Swaps in a nanobody against a bacterial N-acetyltransferase

The surface this nanobody covers takes in several beta strands, part of a helix and nearby loops, including the tail of the chain. It belongs to an N-acetyltransferase from the Terrabacteria group.

Target sequence: MEIKRGKGKFYIGESEQDFIAHITFKNGGNNVIIVDHTFVDPSLRGQGIAAKLMKKVVDMAREENLKVVPVCSYAVTAFKRNKDYQDVLLNK

Starting nanobody: QVQLVESGGGMVQPGGSLRLSCAASGFTAGELNDSWVRRAPGKGPEWVSDIYPDYDVYWYADSVKGRFTISRDNAKNTLYLQMNSLKPEDTALYYCARKDPDPGGSKVHWGQGTQVTVSS

In silico complex, binder last:
């Protein structure tokens, strides 16, 4: 399955509106993005799809010099568990 | 018992200003994410602004950016929305909302709302 980029999201599906998985983020100003929602269709659970979506966000943040505010429960957990993501975590 | 109580609504003319307050009580968690949400007549809810206090980050909907400012006084456990340059389309019932990151699912606590009316 191919992960595609849309406006404020990465997704898997036919289009930004017809998706089976996505991770969304919004502009927090000052080169900050807020990761506010993660959805994976129940039929795809257990396949690491959310982790792949999160990695796309982290890779984008590195390439575009952005910092991440993890808000949705998956993103919060991912940033707590992954040492490799700390370079893009916004520090208070 | 947790409670959110909005105040500060009223009638103003276009171009006017209002400051909304949301007093929170009974919450045991410290710095939760808060929102202002409005419901205009005949419309569904519209998220207006968020505050993410762990990160000192603020978000605004495009329709209010530059006119509205969210802030919080942690000592008073009170959320504010400063509304400037008000327009008739800002007329709505304004709610504060507080997100509780519940492991079993998201829980959002709502106030009863305060009415803002901008008459042309």
């Amino acid at each position: 399955m191919e992960i595609k980029r849309g406006k404020g999201k990465f997704y898997i599906g036919e289009s930004e509106q017809d998706f089976i998985a996505h991770i969304t983020f919004k502009n927090g100003g000052n080169n900050v993005i807020i990761v506010d929602h993660t959805f994976v269709d129940p039929s795809l659970r257990g396949q690491g799809i959310a982790a792949k979506l999160m990695k796309k966000v982290v890779d984008m943040a590195r390439e575009e010099n952005l910092k991440v505010v993890p808000v949705c429960s998956y993103a919060v957990t991912a940033f707590k568990r992954n040492k490799d993501y700390q370079d893009v975590l916004l520090n208070k | 018992q947790v409670q959110l109580v909005e105040s500060g609504g009223g009638m103003v003319q276009p171009g006017g200003s209002l400051r909304l307050s949301c007093a929170a009580s009974g919450f045991t968690a410290g710095e939760l994410n808060d929102s202002w949400v409005r419901r205009a007549p005949g419309k569904g809810p519209e998220w207006v602004s968020d505050i993410y206090p762990d990160y000192d980050v603020y978000w605004y909907a495009d329709s209010v950016k530059g006119r509205f400012t969210i802030s919080r006084d942690n000592a008073k456990n009170t959320l504010y929305l400063q509304m400037n340059s008000l327009k008739p389309e800002d007329t709505a019932l304004y709610y504060c909302a507080r997100k509780d990151p519940d492991p079993g699912g998201s829980k959002v606590h709502w106030g009863q709302g305060t009415q803002v009316t901008v008459s042309s």

All structures and outcomes here are computed predictions, and none has been measured in the laboratory. Residues are numbered sequentially along each chain, not by antibody convention. Every swap is in the binder, within its loops CDR1, CDR2 and CDR3. Each mutant is made from, and compared with, the baseline, meaning the best design so far.

1. What does V to M at position 57 do? This CDR2 valine rests against the target's V32 and I34. Result: The mutant ranks worse and is set aside. It cannot be placed reliably on the target, so its contacts are unknown. Long, flexible methionine may suit this hydrophobic spot less well than compact valine.

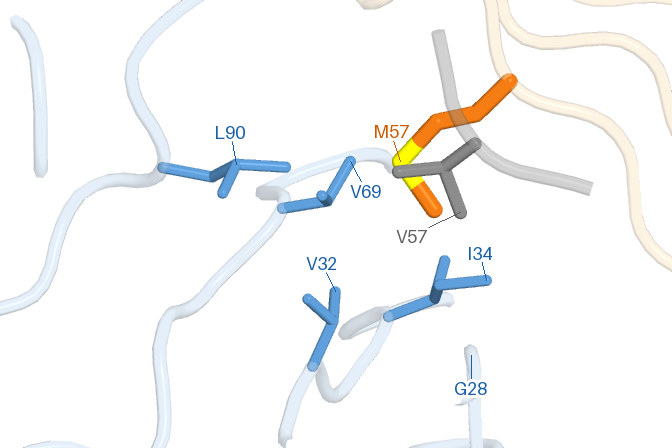
V to M at position 57, with the old side chain gray, the new one orange, and target residues including V32 and I34 blue. Throughout, dashed lines are the polar contacts of just the one model drawn; the text goes by what most predictions agree on, which may be fewer bonds.

2. How does CDR2 take P to W at position 53 together with Y to A at position 55? P53 has no steady contact, while Y55 lies against the target's V69, P70 and L90. Result: The pair ranks far worse, with no dependable pose, and the baseline stays. Removing the ring probably uncovers a hydrophobic patch, though replacing proline could also reshape the loop.

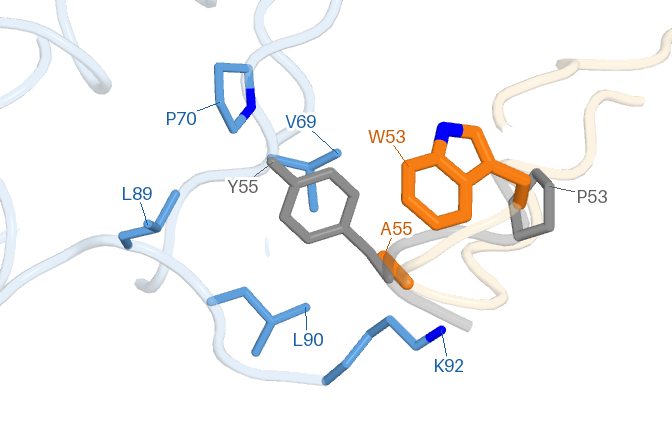
P to W at position 53 and Y to A at position 55, overlaid on the baseline's pose near target V69, P70 and L90.

3. What follows from Y to F at position 52? This CDR2 tyrosine hydrogen-bonds to the target's K26 and presses on I34 and V71. Result: Phenylalanine ranks worse and is dropped. Its placement is uncertain, but only the hydroxyl has been removed, which suggests that this polar tip is useful in the starting design.

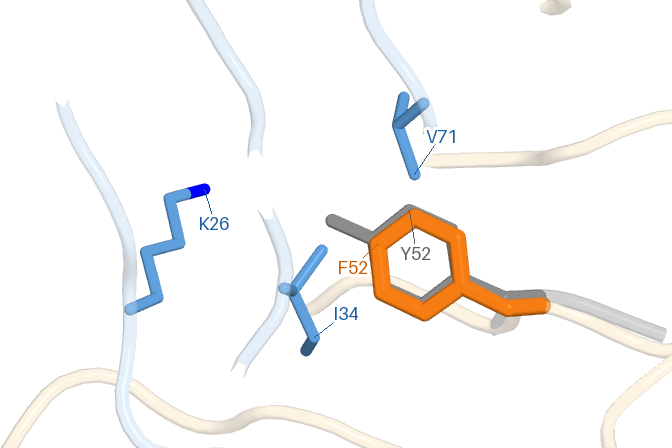
Y to F at position 52, beside target K26, I34 and V71.

4. What about N to I at position 33, where a CDR1 asparagine only grazes the target's V71? Result: The swap ranks worse, so asparagine stays. No clear pose emerges to explain why, though a branched, nonpolar side chain may fit this position awkwardly.

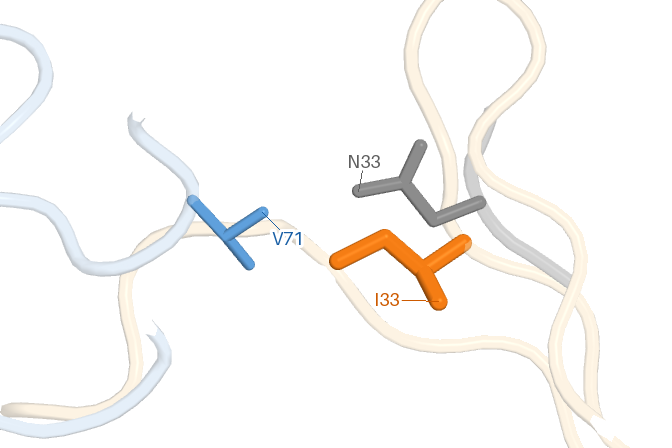
N to I at position 33, beside target V71.

5. How does D to L at position 50 fare? This CDR2 aspartate forms a salt bridge with the target's K26. Result: It ranks far worse and is discarded, with no trustworthy model of the complex. Leucine is similar in size but uncharged, so the likely cost is the lost pairing with the positive lysine.

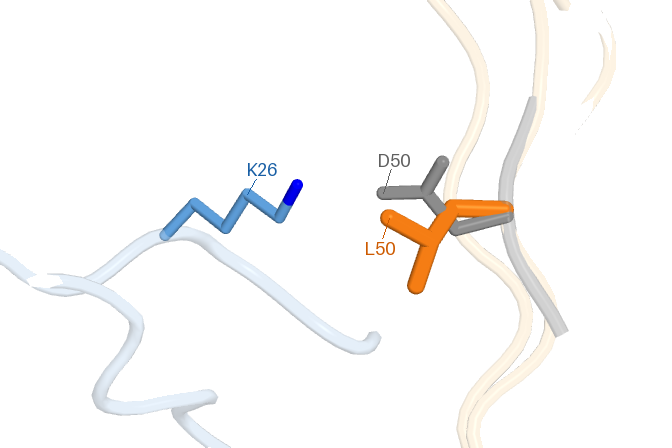
D to L at position 50, overlaid on the baseline's pose beside target K26.

6. What comes of Y to W at position 55 with Y to L at position 58? In CDR2, Y55 covers the target's V69, P70 and L90, and Y58 brushes G28. Result: The baseline holds, as this mutant ranks worse and has no settled pose. Tryptophan may be too bulky for the patch, but the two swaps cannot be judged separately.

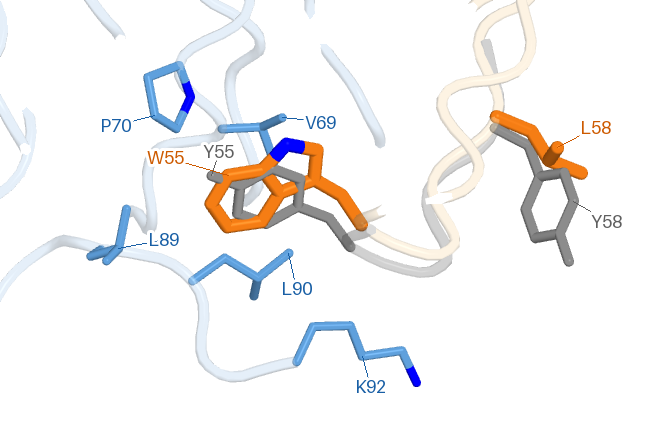
Y to W at position 55 and Y to L at position 58, with target V69, P70 and L90.

7. Where does E to Y at position 31 plus W to F at position 59 rank? E31 in CDR1 makes no lasting contact, and W59 in CDR2 leans on the target's K26. Result: It ranks far worse, and neither swap is kept. The pose is unreliable. A smaller ring might cover less of the lysine's hydrocarbon stem, although the new tyrosine could share the blame.

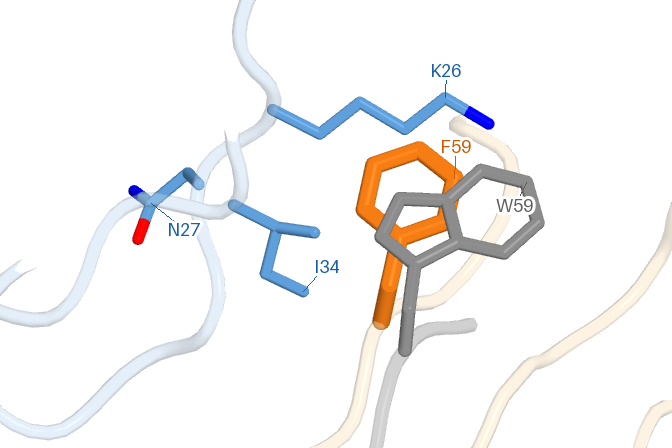
W to F at position 59, beside target K26, N27 and I34.

8. What happens with Y to L at position 52 and Y to V at position 55? The first tyrosine meets the target's K26, I34 and V71, and the second V69, P70 and L90. Result: Together they rank far worse and are dropped. No convincing pose is found. Both replacements are hydrophobic, but they probably lack the reach and flat faces of the rings.

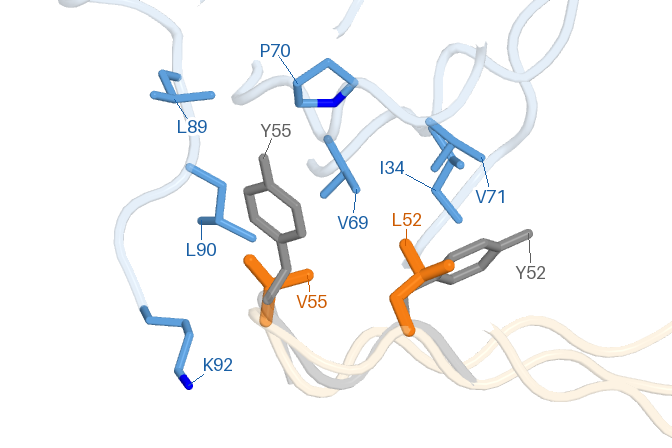
Y to L at position 52 and Y to V at position 55, overlaid on the baseline's pose near target I34, V69, V71 and L90.

9. What is the effect of Y to D at position 52? The tyrosine's hydroxyl bonds to the target's K26, and its ring sits on I34 and V71. Result: Aspartate ranks far worse, without a reliable placement, so tyrosine remains. An acid could in principle pair with the lysine, but here it probably trades ring packing for a charge beside nonpolar residues.

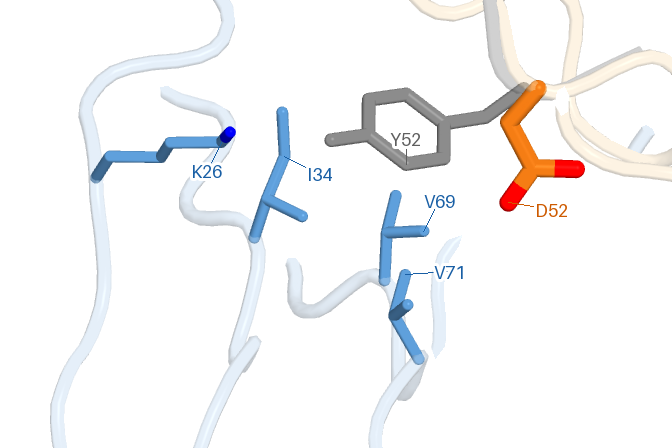
Y to D at position 52, overlaid on the baseline's pose near target K26, I34, V69 and V71.

10. How do E to S at position 31 and P to Y at position 101 fare together? Neither old residue, in CDR1 and CDR3 respectively, touches the target steadily. Result: The mutant ranks far better and becomes the baseline. The new residues make no steady contact either, but the binder's L32 now rests on target V71, and its Y52 reaches target V69. The benefit may be indirect, through loop shape, and cannot be assigned to either swap.

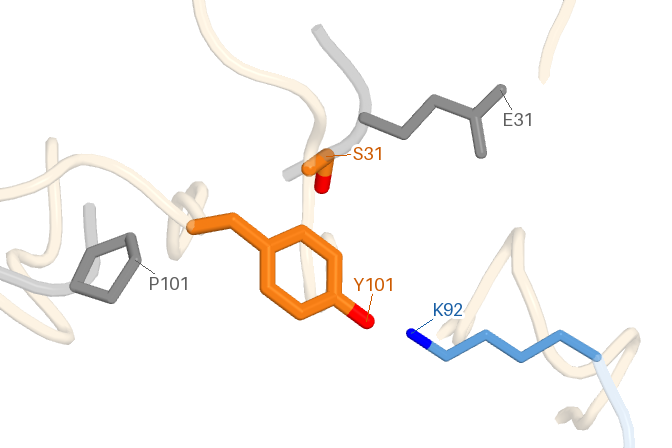
E to S at position 31 and P to Y at position 101, with target K92.

11. What if CDR1 takes L to Y at position 32 and N to S at position 33? The leucine sits against the target's V71, which the asparagine just skims. Result: This combination ranks far worse and is not kept. Neither new residue holds a contact, and the binder's Y52 loses target V69. Tyrosine may be too large for the leucine's place, though this mutant does not isolate that swap.

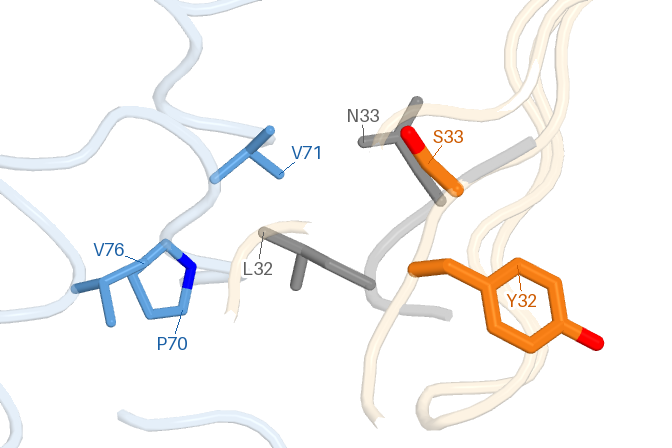
L to Y at position 32 and N to S at position 33, near target P70, V71 and V76.

12. What do D to E at position 54 and K to L at position 99 bring? D54 in CDR2 lightly touches the target's K92, and K99 in CDR3 grazes V71 and C72. Result: The pair ranks far worse, leaving the baseline unchanged. There is no dependable pose, and such faint original contacts do not explain so large a drop.

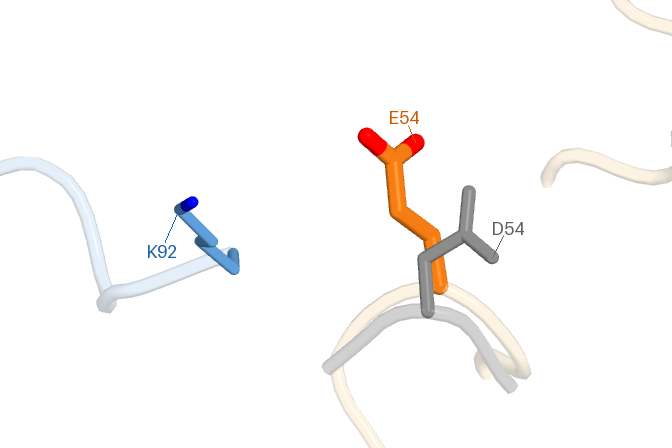
D to E at position 54, beside target K92.

13. How does N to S at position 33 do alongside V to F at position 57? The asparagine skims the target's V71, and the valine lies on its V32 and I34. Result: The mutant ranks far worse and is set aside. S33 has no steady contact, while F57 meets target G28, V32 and L90. The binder's Y55, W59 and K99 gain packing against target L89, I34 and V71 respectively. These added contacts do not account for the outcome, though the bulky ring might strain the fit.

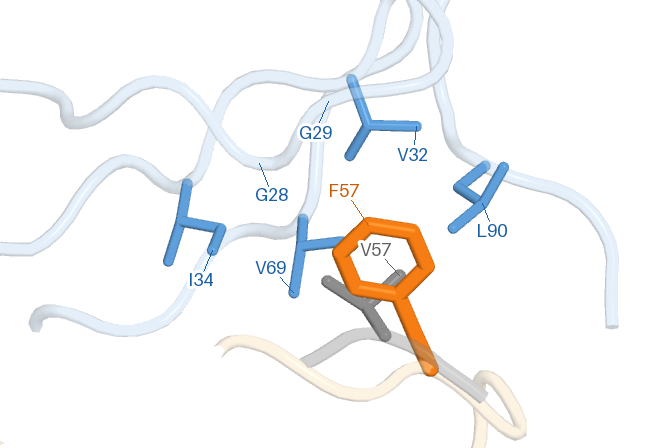
V to F at position 57, among target G28, V32, I34 and L90.

14. What about W to Q at position 59 with Y to T at position 101? W59 lies along the target's K26, whereas Y101 has no stable partner. Result: The two rank far worse, and both are dropped. The pose is uncertain. Losing the broad ring beside the lysine is a plausible cause, but a change in CDR3 shape may contribute.

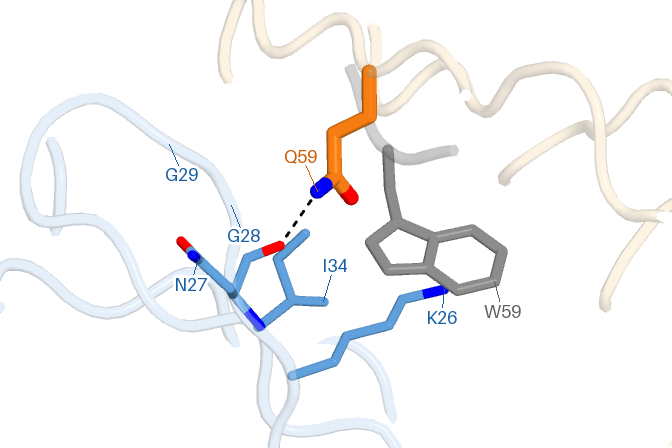
W to Q at position 59, near target K26, N27 and I34.

15. What follows from Y to T at position 58 and S to D at position 106? Y58 brushes the target's G28, and S106 in CDR3 just reaches its S73. Result: This mutant ranks better, and both swaps enter the baseline. T58 still only brushes G28, but D106 rests on target C72 and hydrogen-bonds to the backbone and side chain of S73. Elsewhere, binder L32 gains target C72, binder Y101 meets S73, and binder K99 bonds to the backbone of target D36, while binder V57 loses its packing on target V32. Aspartate is a good hydrogen-bond acceptor for the start of a helix, where S73 lies, which may explain the gain, although neither swap is tested alone.

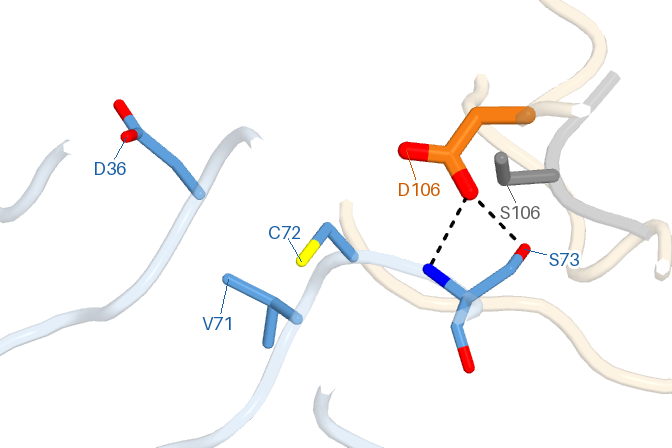
S to D at position 106, with the earlier binder overlaid on the mutant's pose near target D36, V71, C72 and S73.

16. Where do V to A at position 57 and G to E at position 105 lead? The valine now only skirts the target's G28, I34, V69 and L90, and the CDR3 glycine grazes S73. Result: They rank worse and are not carried forward. A57 keeps only faint contact with V69 and L90, E105 finds no steady partner, and binder Y52 loses its hydrogen bond to target K26. Alanine may leave a gap, or the loop may miss glycine's flexibility.

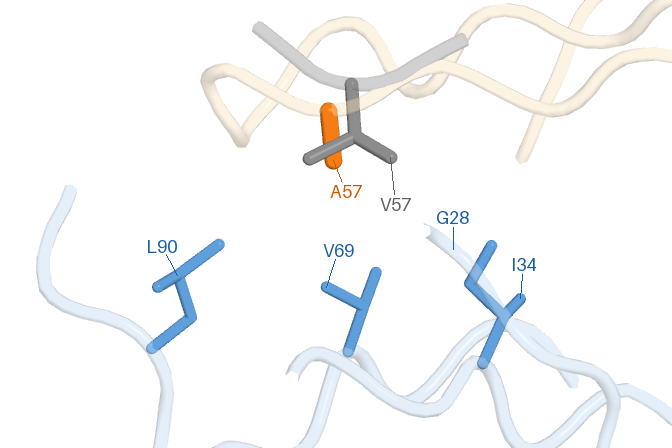
V to A at position 57, among target G28, I34, V69 and L90.

17. What does N to S at position 33 do alone? The asparagine still makes only glancing contact with the target's V71. Result: Serine ranks better and joins the baseline. It has no steady contact itself, but binder Y55 gains target K92, while binder Y52 loses its hydrogen bond to target K26, so that bond seems dispensable here. A smaller side chain may let the loops settle differently. This points to the partner swaps as the trouble in mutants 11 and 13, though the baseline has since changed.

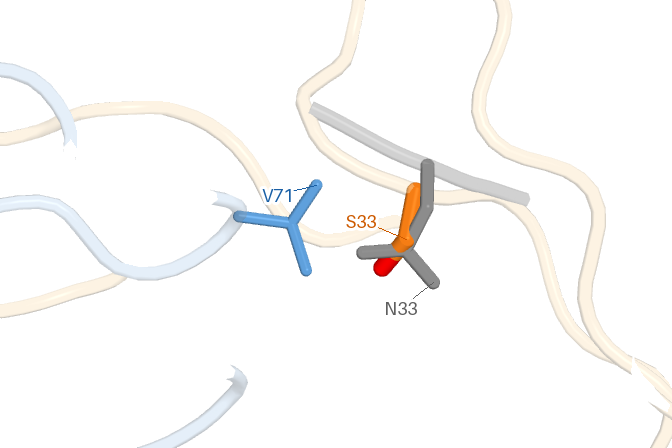
N to S at position 33, beside target V71.

18. How does Y to D at position 52 fare on this baseline, where the ring lies across the target's I34, V69 and V71? Result: Again it ranks far worse, with no credible pose, and is dropped. As the hydrogen bond to target K26 is already absent, the cost probably comes from replacing a ring with a charge on a hydrophobic patch.

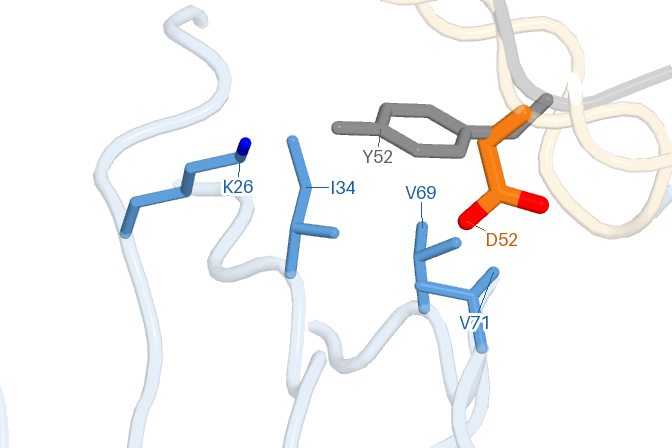
Y to D at position 52, overlaid on the baseline's pose near target K26, I34, V69 and V71.

The best design overall is mutant 17, which ranks far better than the start and has a confidently predicted interface. It carries E to S at position 31, N to S at position 33, Y to T at position 58, P to Y at position 101 and S to D at position 106.

Final nanobody: QVQLVESGGGMVQPGGSLRLSCAASGFTAGSLSDSWVRRAPGKGPEWVSDIYPDYDVTWYADSVKGRFTISRDNAKNTLYLQMNSLKPEDTALYYCARKDYDPGGDKVHWGQGTQVTVSS

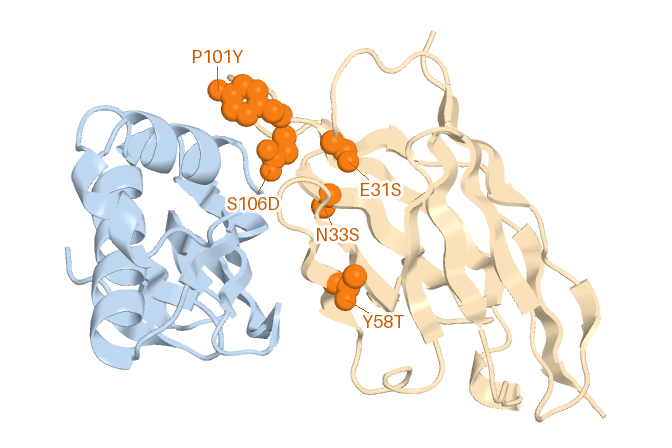
The whole final complex, with the target pale blue, the binder pale orange, and side chains that differ from the start as orange spheres.

What does this target want from a binder? In CDR2, the predictions favor an acid at position 50 to pair with the target's K26, and tryptophan at 59 to lie along that lysine. They favor tyrosines at 52 and 55, the first covering target I34, V69 and V71, and the second V69, P70, L89, L90 and K92. In CDR1, they favor leucine at 32 against target V71 and C72, next to a small serine at 33.

In CDR3, the favored design offers hydrogen-bond partners. Its K99 bonds to the backbone of target D36 and V71, while its D106 and the backbone of its D102 bond to target S73. Its Y101 lies against target S73 and V76 and bonds to T77. These roles are read from the modelled complex, since no CDR3 swap is tested alone.

The predictions argue against a nonpolar residue in place of the acid at binder position 50, an acid at 52, isoleucine at 33 and methionine at 57. With less certainty, because the swaps come in pairs, they also disfavor resizing the ring at 55, shrinking the one at 59, enlarging position 32, and making the valine at 57 either aromatic or smaller.